# Mutating a nanobody against TsaE

The target was the tRNA threonylcarbamoyladenosine biosynthesis protein TsaE from Candidatus Lloydbacteria.

Target sequence: MKDLAPHHESASVVALYGDLGSGKTTFVQAVAKALGVRATIISPTFVLERAYTLKDQPFARLLHIDCYRIEKSDEMCALNWDEKIRNPKNIIFVEWAERIEDTLPPNTVRIYFEHVDETMRRIAVKTPMTKNRNF

Starting nanobody, numbered sequentially along the chain: QVQLVESGGGLVQAGGSLRLSCAASRSDVNINVMGWYRQAPGKQRELVADIYRRGRTDYADSVKGRFTIARDNAKNTAYLQMNSLKPEDTAVYYCNAILLDGSVRILWGQGTQVTVSS

Predicted complex (target, then binder):
């Protein structure tokens, strides 16, 4: 997943699914570090969103959103969600994405973190199949 | 416990049709996505088609226009209609489902052989 590239006309949205301790936030920390974020990445659970400015990267901003407290997907209007997903300079990580499933753009990459046992984790990645079509 | 029960495979001549079914053993669980992967001998498992709970679908380019995936959310059952089958569609087809019930559960079926003769 470290090889995500910007889309021409929309943000790069990555939806993360899994339990507490399943590796979602650790994954975001790793990607953010690879993109040059020096700040400590913490889950934005109670503040809903944290934004990080990127330097010398294909993206200008990393947005980390945690939908744990979202009850209905139309609550995303308060975050200007529609504008954020239309901006190709944004890379957006969404934890608890099932809360806003209806609002996820068609190009969303979905990552499922399964805890199998003490020594085994499984990850399923679902990517859009027709990514290079002109839209 | 949730299991995937697959059916519908078999032997068919090129140009023919088959319909695969995949039923979750419980209808009261939240299945985010259902679909099929296939694996031919000596090849990696590849996505064929996915269908999400709200109806969004994704297809591999190689099957687009020939295969149609559908889903009955009340029964947690997915169907793959495979038309205009070609010998290169010969593979074991594995149903896949991902449950979101507080945690993630990734389920695979046992696999169903599809053989398309020329």
């Amino acid at each position: 997943m470290k090889d995500l590239a910007p889309h021409h006309e929309s943000a790069s949205v990555v939806a993360l699914y899994g339990d507490l301790g399943s590796g979602k936030t650790t994954f975001v920390q790793a990607v953010a570090k690879a993109l040059g974020v020096r700040a400590t990445i913490i889950s934005p659970t109670f503040v809903l969103e944290r934004a990080y400015t990127l330097k010398d990267q294909p993206f200008a901003r990393l947005l980390h959103i945690d939908c744990y407290r979202i009850e209905k997907s139309d609550e995303m209007c308060a975050l200007n969600w529609d504008e954020k997903i239309r901006n190709p300079k944004n890379i957006i990580f969404v934890e608890w994405a099932e809360r806003i499933e209806d609002t996820l753009p068609p190009n969303t990459v979905r990552i499922y973190f399964e805890h199998v046992d003490e020594t085994m984790r499984r990850i399923a990645v679902k990517t859009p199949m027709t990514k290079n079509r002109n839209f | 416990q949730v299991q995937l029960v697959e059916s519908g495979g078999g032997l068919v001549q090129a140009g023919g049709s088959l319909r695969l079914s995949c039923a979750a053993s419980r209808s009261d669980v939240n299945i985010n996505v259902m679909g099929w992967y296939r694996q031919a001998p000596g090849k990696q498992r590849e996505l064929v088609a996915d269908i999400y709970r709200r109806g969004r679908t994704d297809y591999a380019d190689s099957v687009k226009g020939r295969f149609t995936i559908a889903r009955d959310n009340a029964k947690n059952t997915a169907y793959l209609q495979m038309n205009s089958l070609k010998p290169e569609d010969t593979a074991v087809y594995y149903c896949n489902a991902i449950l979101l019930d507080g945690s993630v559960r990734i389920l695979w079926g046992q696999g169903t052989q599809v053989t398309v003769s020329s």

Every structure and outcome here reflects a computed prediction of the interface, and none was measured in a laboratory.

## The three CDR loops

Trial 1 changed the binder's asparagine 32 to arginine, in CDR1, and ranked lower than the starting design. Asn32 had rested against the target's Tyr112 and hydrogen-bonded to it, whereas the variant could not be placed reliably. Arginine may have been too long for this spot, or its charge unwelcome near the target's Arg110.

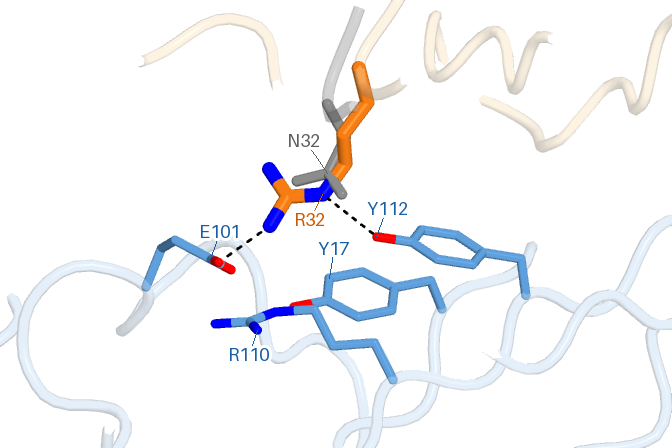
Asparagine 32 (gray) to arginine (orange), with the target's Tyr17, Glu101, Arg110 and Tyr112 in blue. In every panel, a dashed line is a polar contact in that particular model; a bond that most other predictions lack is treated as absent in the text.

Trial 2 returned to the starting design and combined arginine 56 to glycine in CDR2 with leucine 100 to tryptophan in CDR3. Predicted binding was reduced. Arg56 had hydrogen-bonded to the target's Pro106 backbone, and Leu100 had lain against the target's Tyr17 and Tyr112. No dependable arrangement emerged for the variant. Tryptophan might have crowded the tyrosines, or glycine loosened its loop, but the two effects could not be separated.

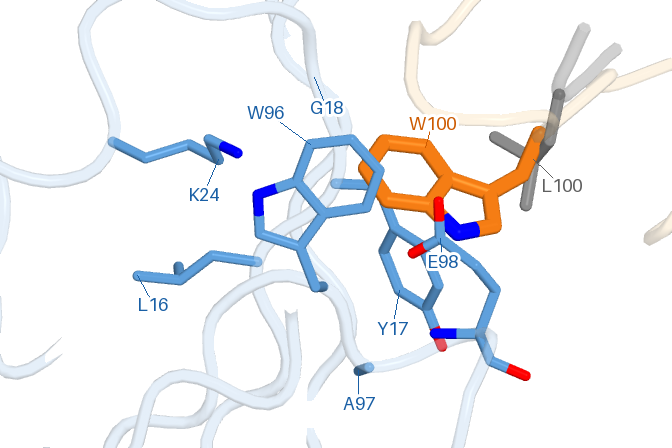
Leucine 100 to tryptophan, overlaid on the earlier pose near the target's Tyr17, Trp96 and Glu98.

In trial 3, mutating arginine 54 to asparagine in CDR2 brought a predicted gain. Arg54 had leaned on the target's Asp102, while Asn54 only grazed neighboring Glu101. Elsewhere, the binder's Ile106 gained a contact with the target's Ile123. These contacts did not readily explain the gain, since arginine usually suits acidic neighbors. Asn54 was carried forward.

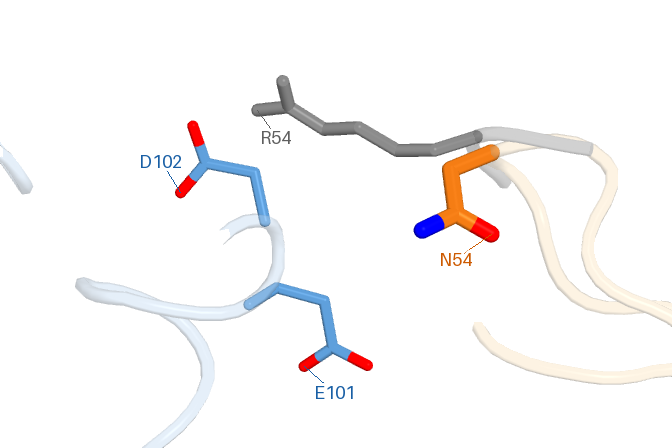
Arginine 54 to asparagine, beside the target's Glu101 and Asp102.

Trial 4 paired tyrosine 52 to arginine in CDR2 with asparagine 96 to serine in CDR3, and ranked far lower than the best design so far. Tyr52 had packed against the target's Arg110, and Asn96 had hydrogen-bonded to the target's Lys126. The variant's position was uncertain. Repulsion between two arginines was a plausible cause, although serine might also have been too short to reach the lysine.

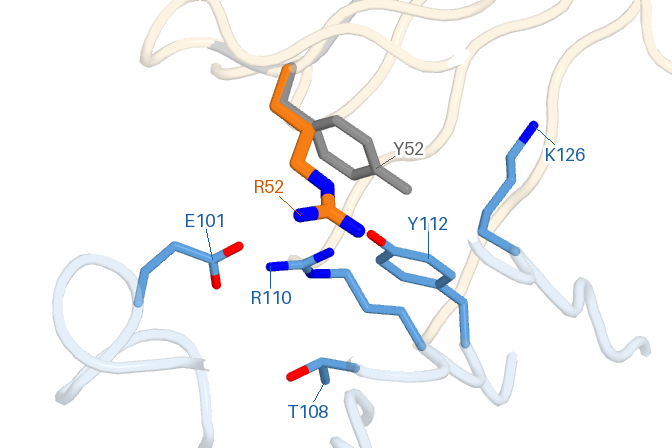
Tyrosine 52 to arginine, overlaid on the earlier pose near the target's Arg110, Tyr112 and Lys126.

Trial 5 made a single mutation, tyrosine 52 to alanine, and the predicted effect was strongly negative. Without the ring that had met the target's Arg110, the binder found no convincing placement. Alanine removes most of a side chain without adding charge, so the result suggested that the tyrosine itself mattered, perhaps as a flat face for the arginine to lie against.

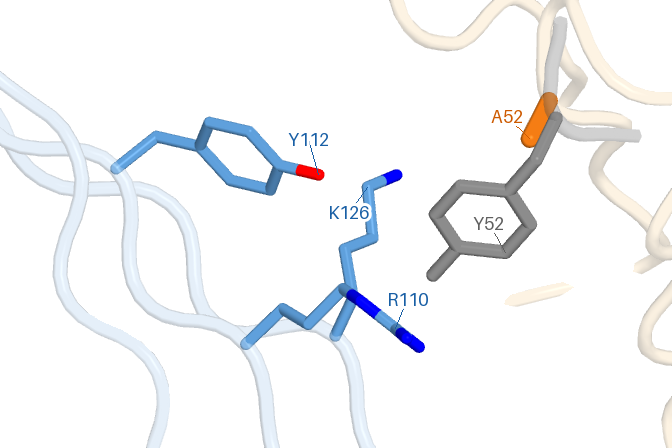
Tyrosine 52 to alanine, with the target's Arg110, Tyr112 and Lys126.

Trial 6 introduced arginine 56 to leucine and tyrosine 59 to phenylalanine, both in CDR2. Predicted binding was improved. Arg56 had touched the target's Pro106 and hydrogen-bonded to its backbone, but had also held a positive charge near the target's Arg110. Leu56 only brushed those two residues. Position 59 scarcely reached the target's Met129 before or after, and the binder's Ile106 lost its contact with the target's Ile123. Relief of repulsion may have outweighed the lost hydrogen bond, though neither mutation was tested alone. Both joined Asn54 in the best design so far.

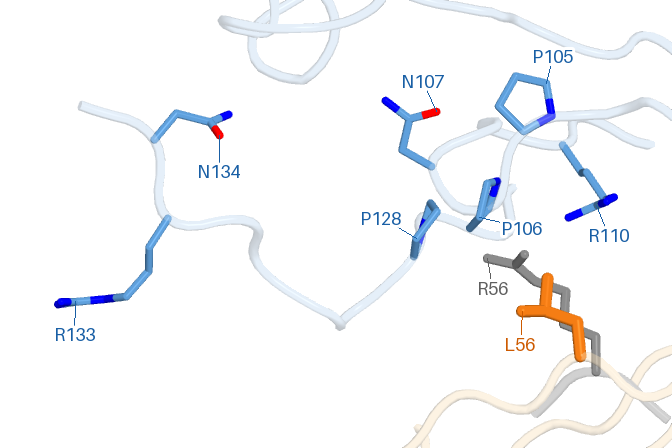
Arginine 56 to leucine, near the target's Pro106, Asn107 and Arg110.

## The far end of CDR3

Trial 7 changed the binder's serine 103 to tyrosine and gave a predicted loss. Both side chains lay against Asp19, in a loop of the target, so the contacts offered no clear explanation. The ring found no additional partner, and a small polar residue may simply have suited this acidic neighbor better.

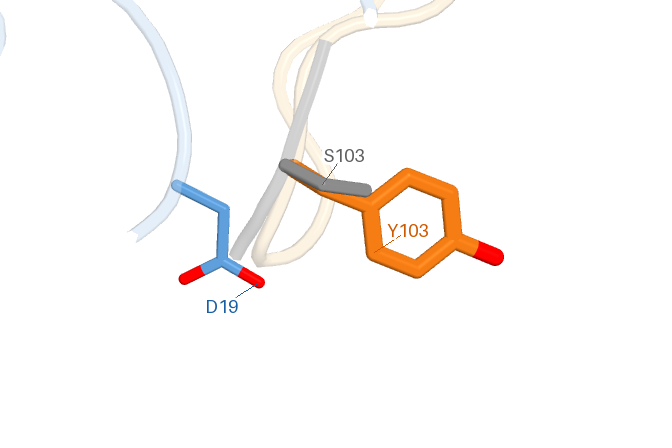
Serine 103 to tyrosine, beside the target's Asp19.

Trial 8 shortened the binder's isoleucine 106 to valine, leaving predicted binding essentially unchanged. Ile106 had packed against the target's Glu114 and Arg122 and used its backbone to hydrogen-bond to both. Val106 kept only the packing on Glu114. Elsewhere, the binder's Asn96 lost its bond to the target's Lys126, while its Asn32 reached the target's Tyr17 and its Asn54 packed against the target's Glu101 and bonded to that residue's backbone. These shifts may have balanced out. Ile106 was retained.

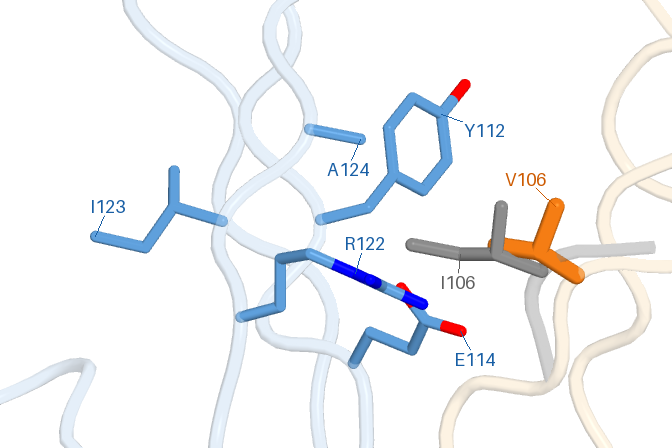
Isoleucine 106 to valine, with the target's Glu114, Arg122, Ile123 and Ala124.

## Along CDR2 and across to CDR3

In trial 9, aspartate 50 to leucine in CDR2 produced a large predicted loss. Asp50 had sat against Lys126, on a strand of the target, and formed a salt bridge with it. The leucine variant could not be positioned with confidence. Leucine branches much as aspartate does but is nonpolar, so it probably left the lysine's charge poorly compensated.

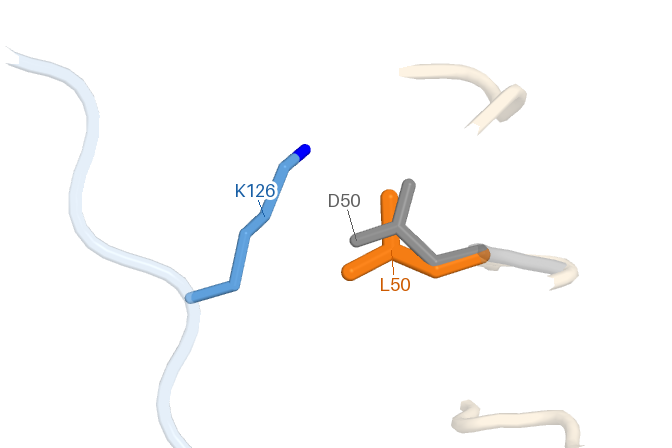
Aspartate 50 to leucine, overlaid on the earlier pose beside the target's Lys126.

Trial 10 combined tyrosine 52 to arginine with serine 103 to valine, and predicted binding was greatly reduced. The original binder residues had touched the target's Arg110 and Asp19, respectively, and no reliable complex was obtained without them. Valine's share was unknown, but this and both earlier variants lacking Tyr52 ranked far lower, which pointed to the missing tyrosine.

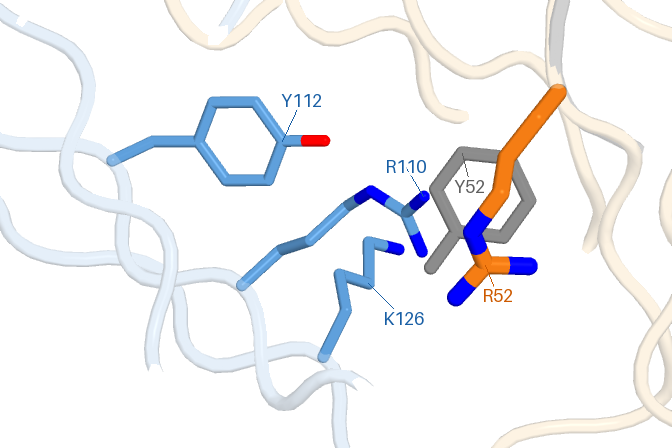
Tyrosine 52 to arginine, superimposed on the earlier pose with the target's Arg110, Tyr112 and Lys126.

Trial 11 changed phenylalanine 59 to valine in CDR2 and ranked about level with the best design so far. Both residues made only glancing contact with the target's Met129, so the ring seemed to contribute little. Phe59 stayed.

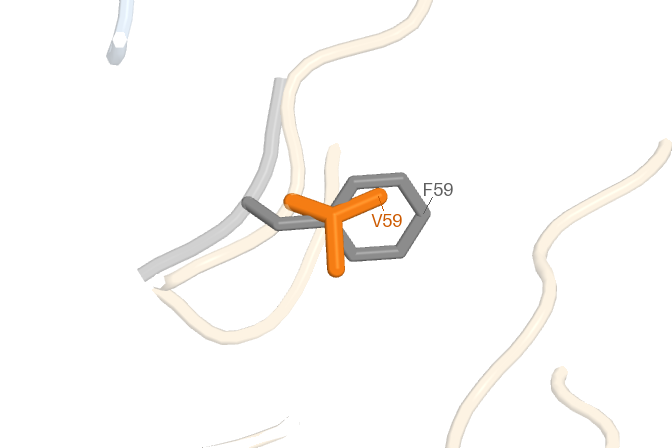
Phenylalanine 59 to valine, with no target residue near enough to draw.

Trial 12 tried phenylalanine 59 to lysine, and the predicted effect was roughly neutral. Lysine likewise only skimmed the target's Met129, although the binder's Asn54 gained a hydrogen bond to the target's Glu101 backbone. Similar results for aromatic, branched and charged side chains suggested a position at the fringe of the interface. Phe59 was again kept.

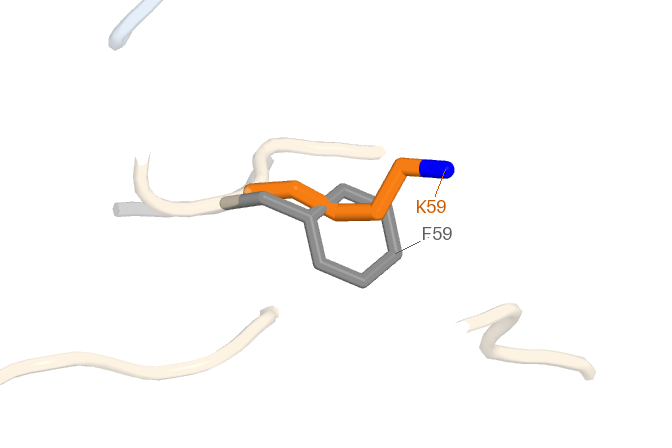
Phenylalanine 59 to lysine, with no target residue close enough to appear.

Trial 13 enlarged two CDR3 residues, valine 104 to methionine and isoleucine 106 to tryptophan. The variant ranked far lower. Val104 had nestled against the target's Tyr17, Tyr112, Phe113 and Glu114, while Ile106 had engaged the target's Glu114 and Arg122. Afterward, the binder had no well-defined placement. Larger side chains may have pushed the loop off these strands, but either mutation could have been responsible.

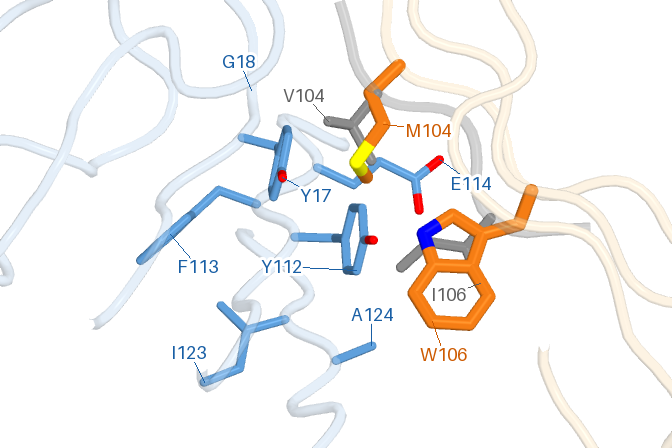
Valine 104 to methionine and isoleucine 106 to tryptophan, with the target's Tyr17, Tyr112, Phe113 and Glu114.

Trial 14 mutated the binder's aspartate 50 to phenylalanine, with a strongly negative predicted effect. The acid that had paired with the target's Lys126 was gone, and no trustworthy pose emerged. Aromatic rings can interact favorably with lysine, but here a ring apparently could not stand in for the salt bridge.

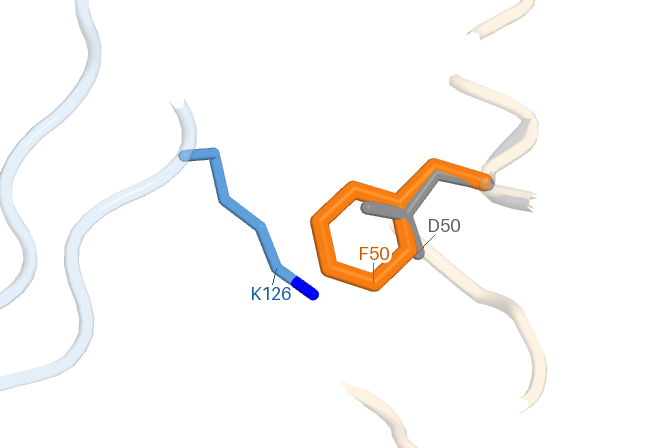
Aspartate 50 to phenylalanine, overlaid on the earlier pose beside the target's Lys126.

## Around the target's Tyr112 and Lys126

Trial 15 changed asparagine 32 to histidine in CDR1, and the predicted effect was positive. His32 preserved asparagine's packing and hydrogen bond with the target's Tyr112. It also packed against the target's Tyr17 and Glu101 and hydrogen-bonded to the latter, a helix residue. Histidine's compact ring can both donate and accept hydrogen bonds, which probably suited this aromatic and acidic patch better than the long arginine of trial 1. His32 was carried forward.

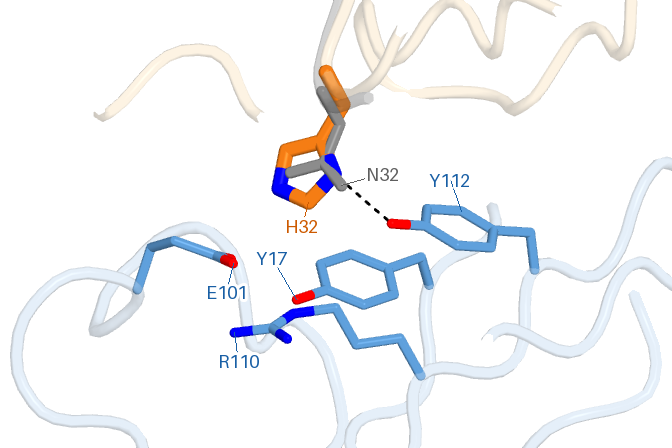
Asparagine 32 to histidine, among the target's Tyr17, Glu101, Arg110 and Tyr112.

In trial 16, the binder's aspartate 50 to asparagine mutation ranked far lower than the best design so far. Asn50 still lay against the target's Lys126, but a hydrogen bond replaced the salt bridge. A new contact between the binder's Val33 and that lysine did not make up the difference. Because asparagine nearly matches aspartate in shape, this was the clearest sign that the negative charge itself mattered.

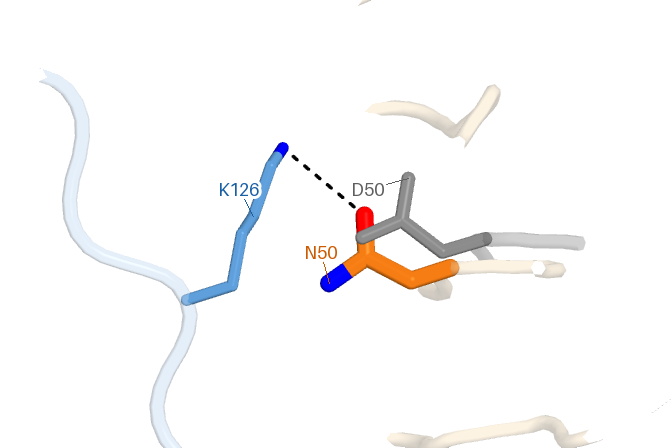
Aspartate 50 to asparagine, beside the target's Lys126.

Trial 17 changed valine 104 to lysine in CDR3 and brought a large predicted loss. Valine had fitted against the target's Tyr17, Tyr112, Phe113 and Glu114, whereas lysine hardly reached even Glu114. The binder's Arg105 gained target contacts instead: packing on Gly18, a salt bridge with Asp19, and a hydrogen bond from its own backbone to Glu114. These polar contacts apparently could not replace a snug hydrophobic fit.

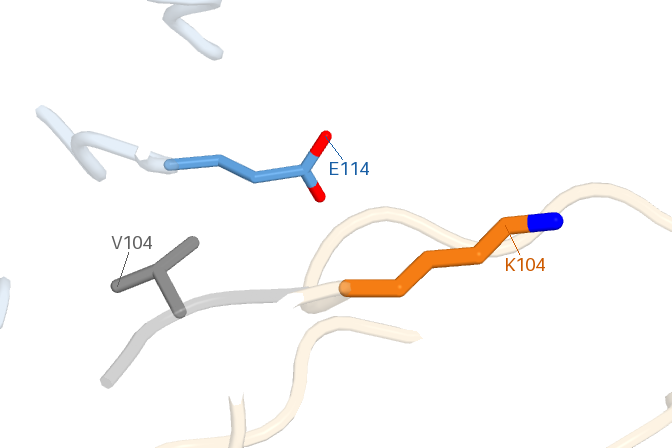
Valine 104 to lysine near the target's Glu114, with the earlier binder overlaid on the new pose.

## The whole interface

The best design overall came from trial 15. It carried asparagine 32 to histidine, arginine 54 to asparagine, arginine 56 to leucine and tyrosine 59 to phenylalanine. It ranked far higher than the starting design, and its interface was predicted with moderate confidence.

Final nanobody: QVQLVESGGGLVQAGGSLRLSCAASRSDVNIHVMGWYRQAPGKQRELVADIYRNGLTDFADSVKGRFTIARDNAKNTAYLQMNSLKPEDTAVYYCNAILLDGSVRILWGQGTQVTVSS

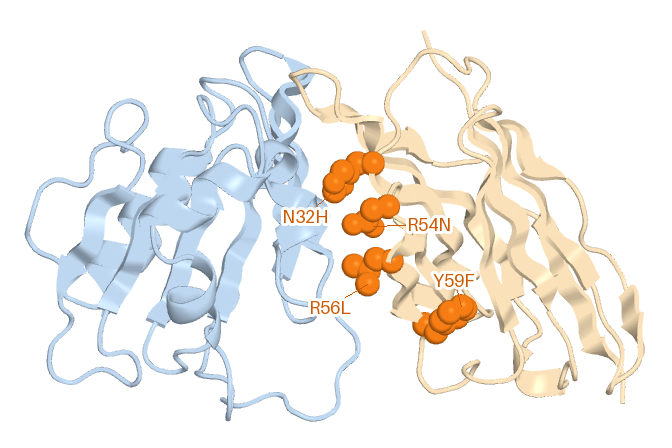
The final complex, with the target in pale blue, the binder in pale orange and the side chains that differ from the start as orange spheres.

The predictions most clearly favored three binder residues: a negatively charged aspartate at 50 facing the target's Lys126, a tyrosine at 52 against the target's Arg110, and a small hydrophobic valine at 104 on the target's Tyr17, Tyr112 and Phe113. At binder position 32 they preferred histidine, a compact polar ring that linked the target's two tyrosines with its Glu101.

Other contacts surrounded these, though their individual worth was not established. The binder's Tyr37 and Asn96 hydrogen-bonded to the target's Lys126, its Ile98 and Leu100 covered the target's Tyr112 and Tyr17, and its Leu47 and Asp58 met the target's Met129. Binder position 106 accepted isoleucine or valine, and position 59 tolerated very different side chains.

The predictions disfavored neutralizing the binder's Asp50, removing its Tyr52, or placing lysine at 104, arginine at 32 or tyrosine at 103. Extra bulk at 100, 104 and 106 also looked unfavorable, though it was tested only in paired mutations. In CDR2 they favored neutral asparagine over arginine at 54 and, less certainly, leucine over arginine at 56, where a positive charge had sat close to the target's Arg110.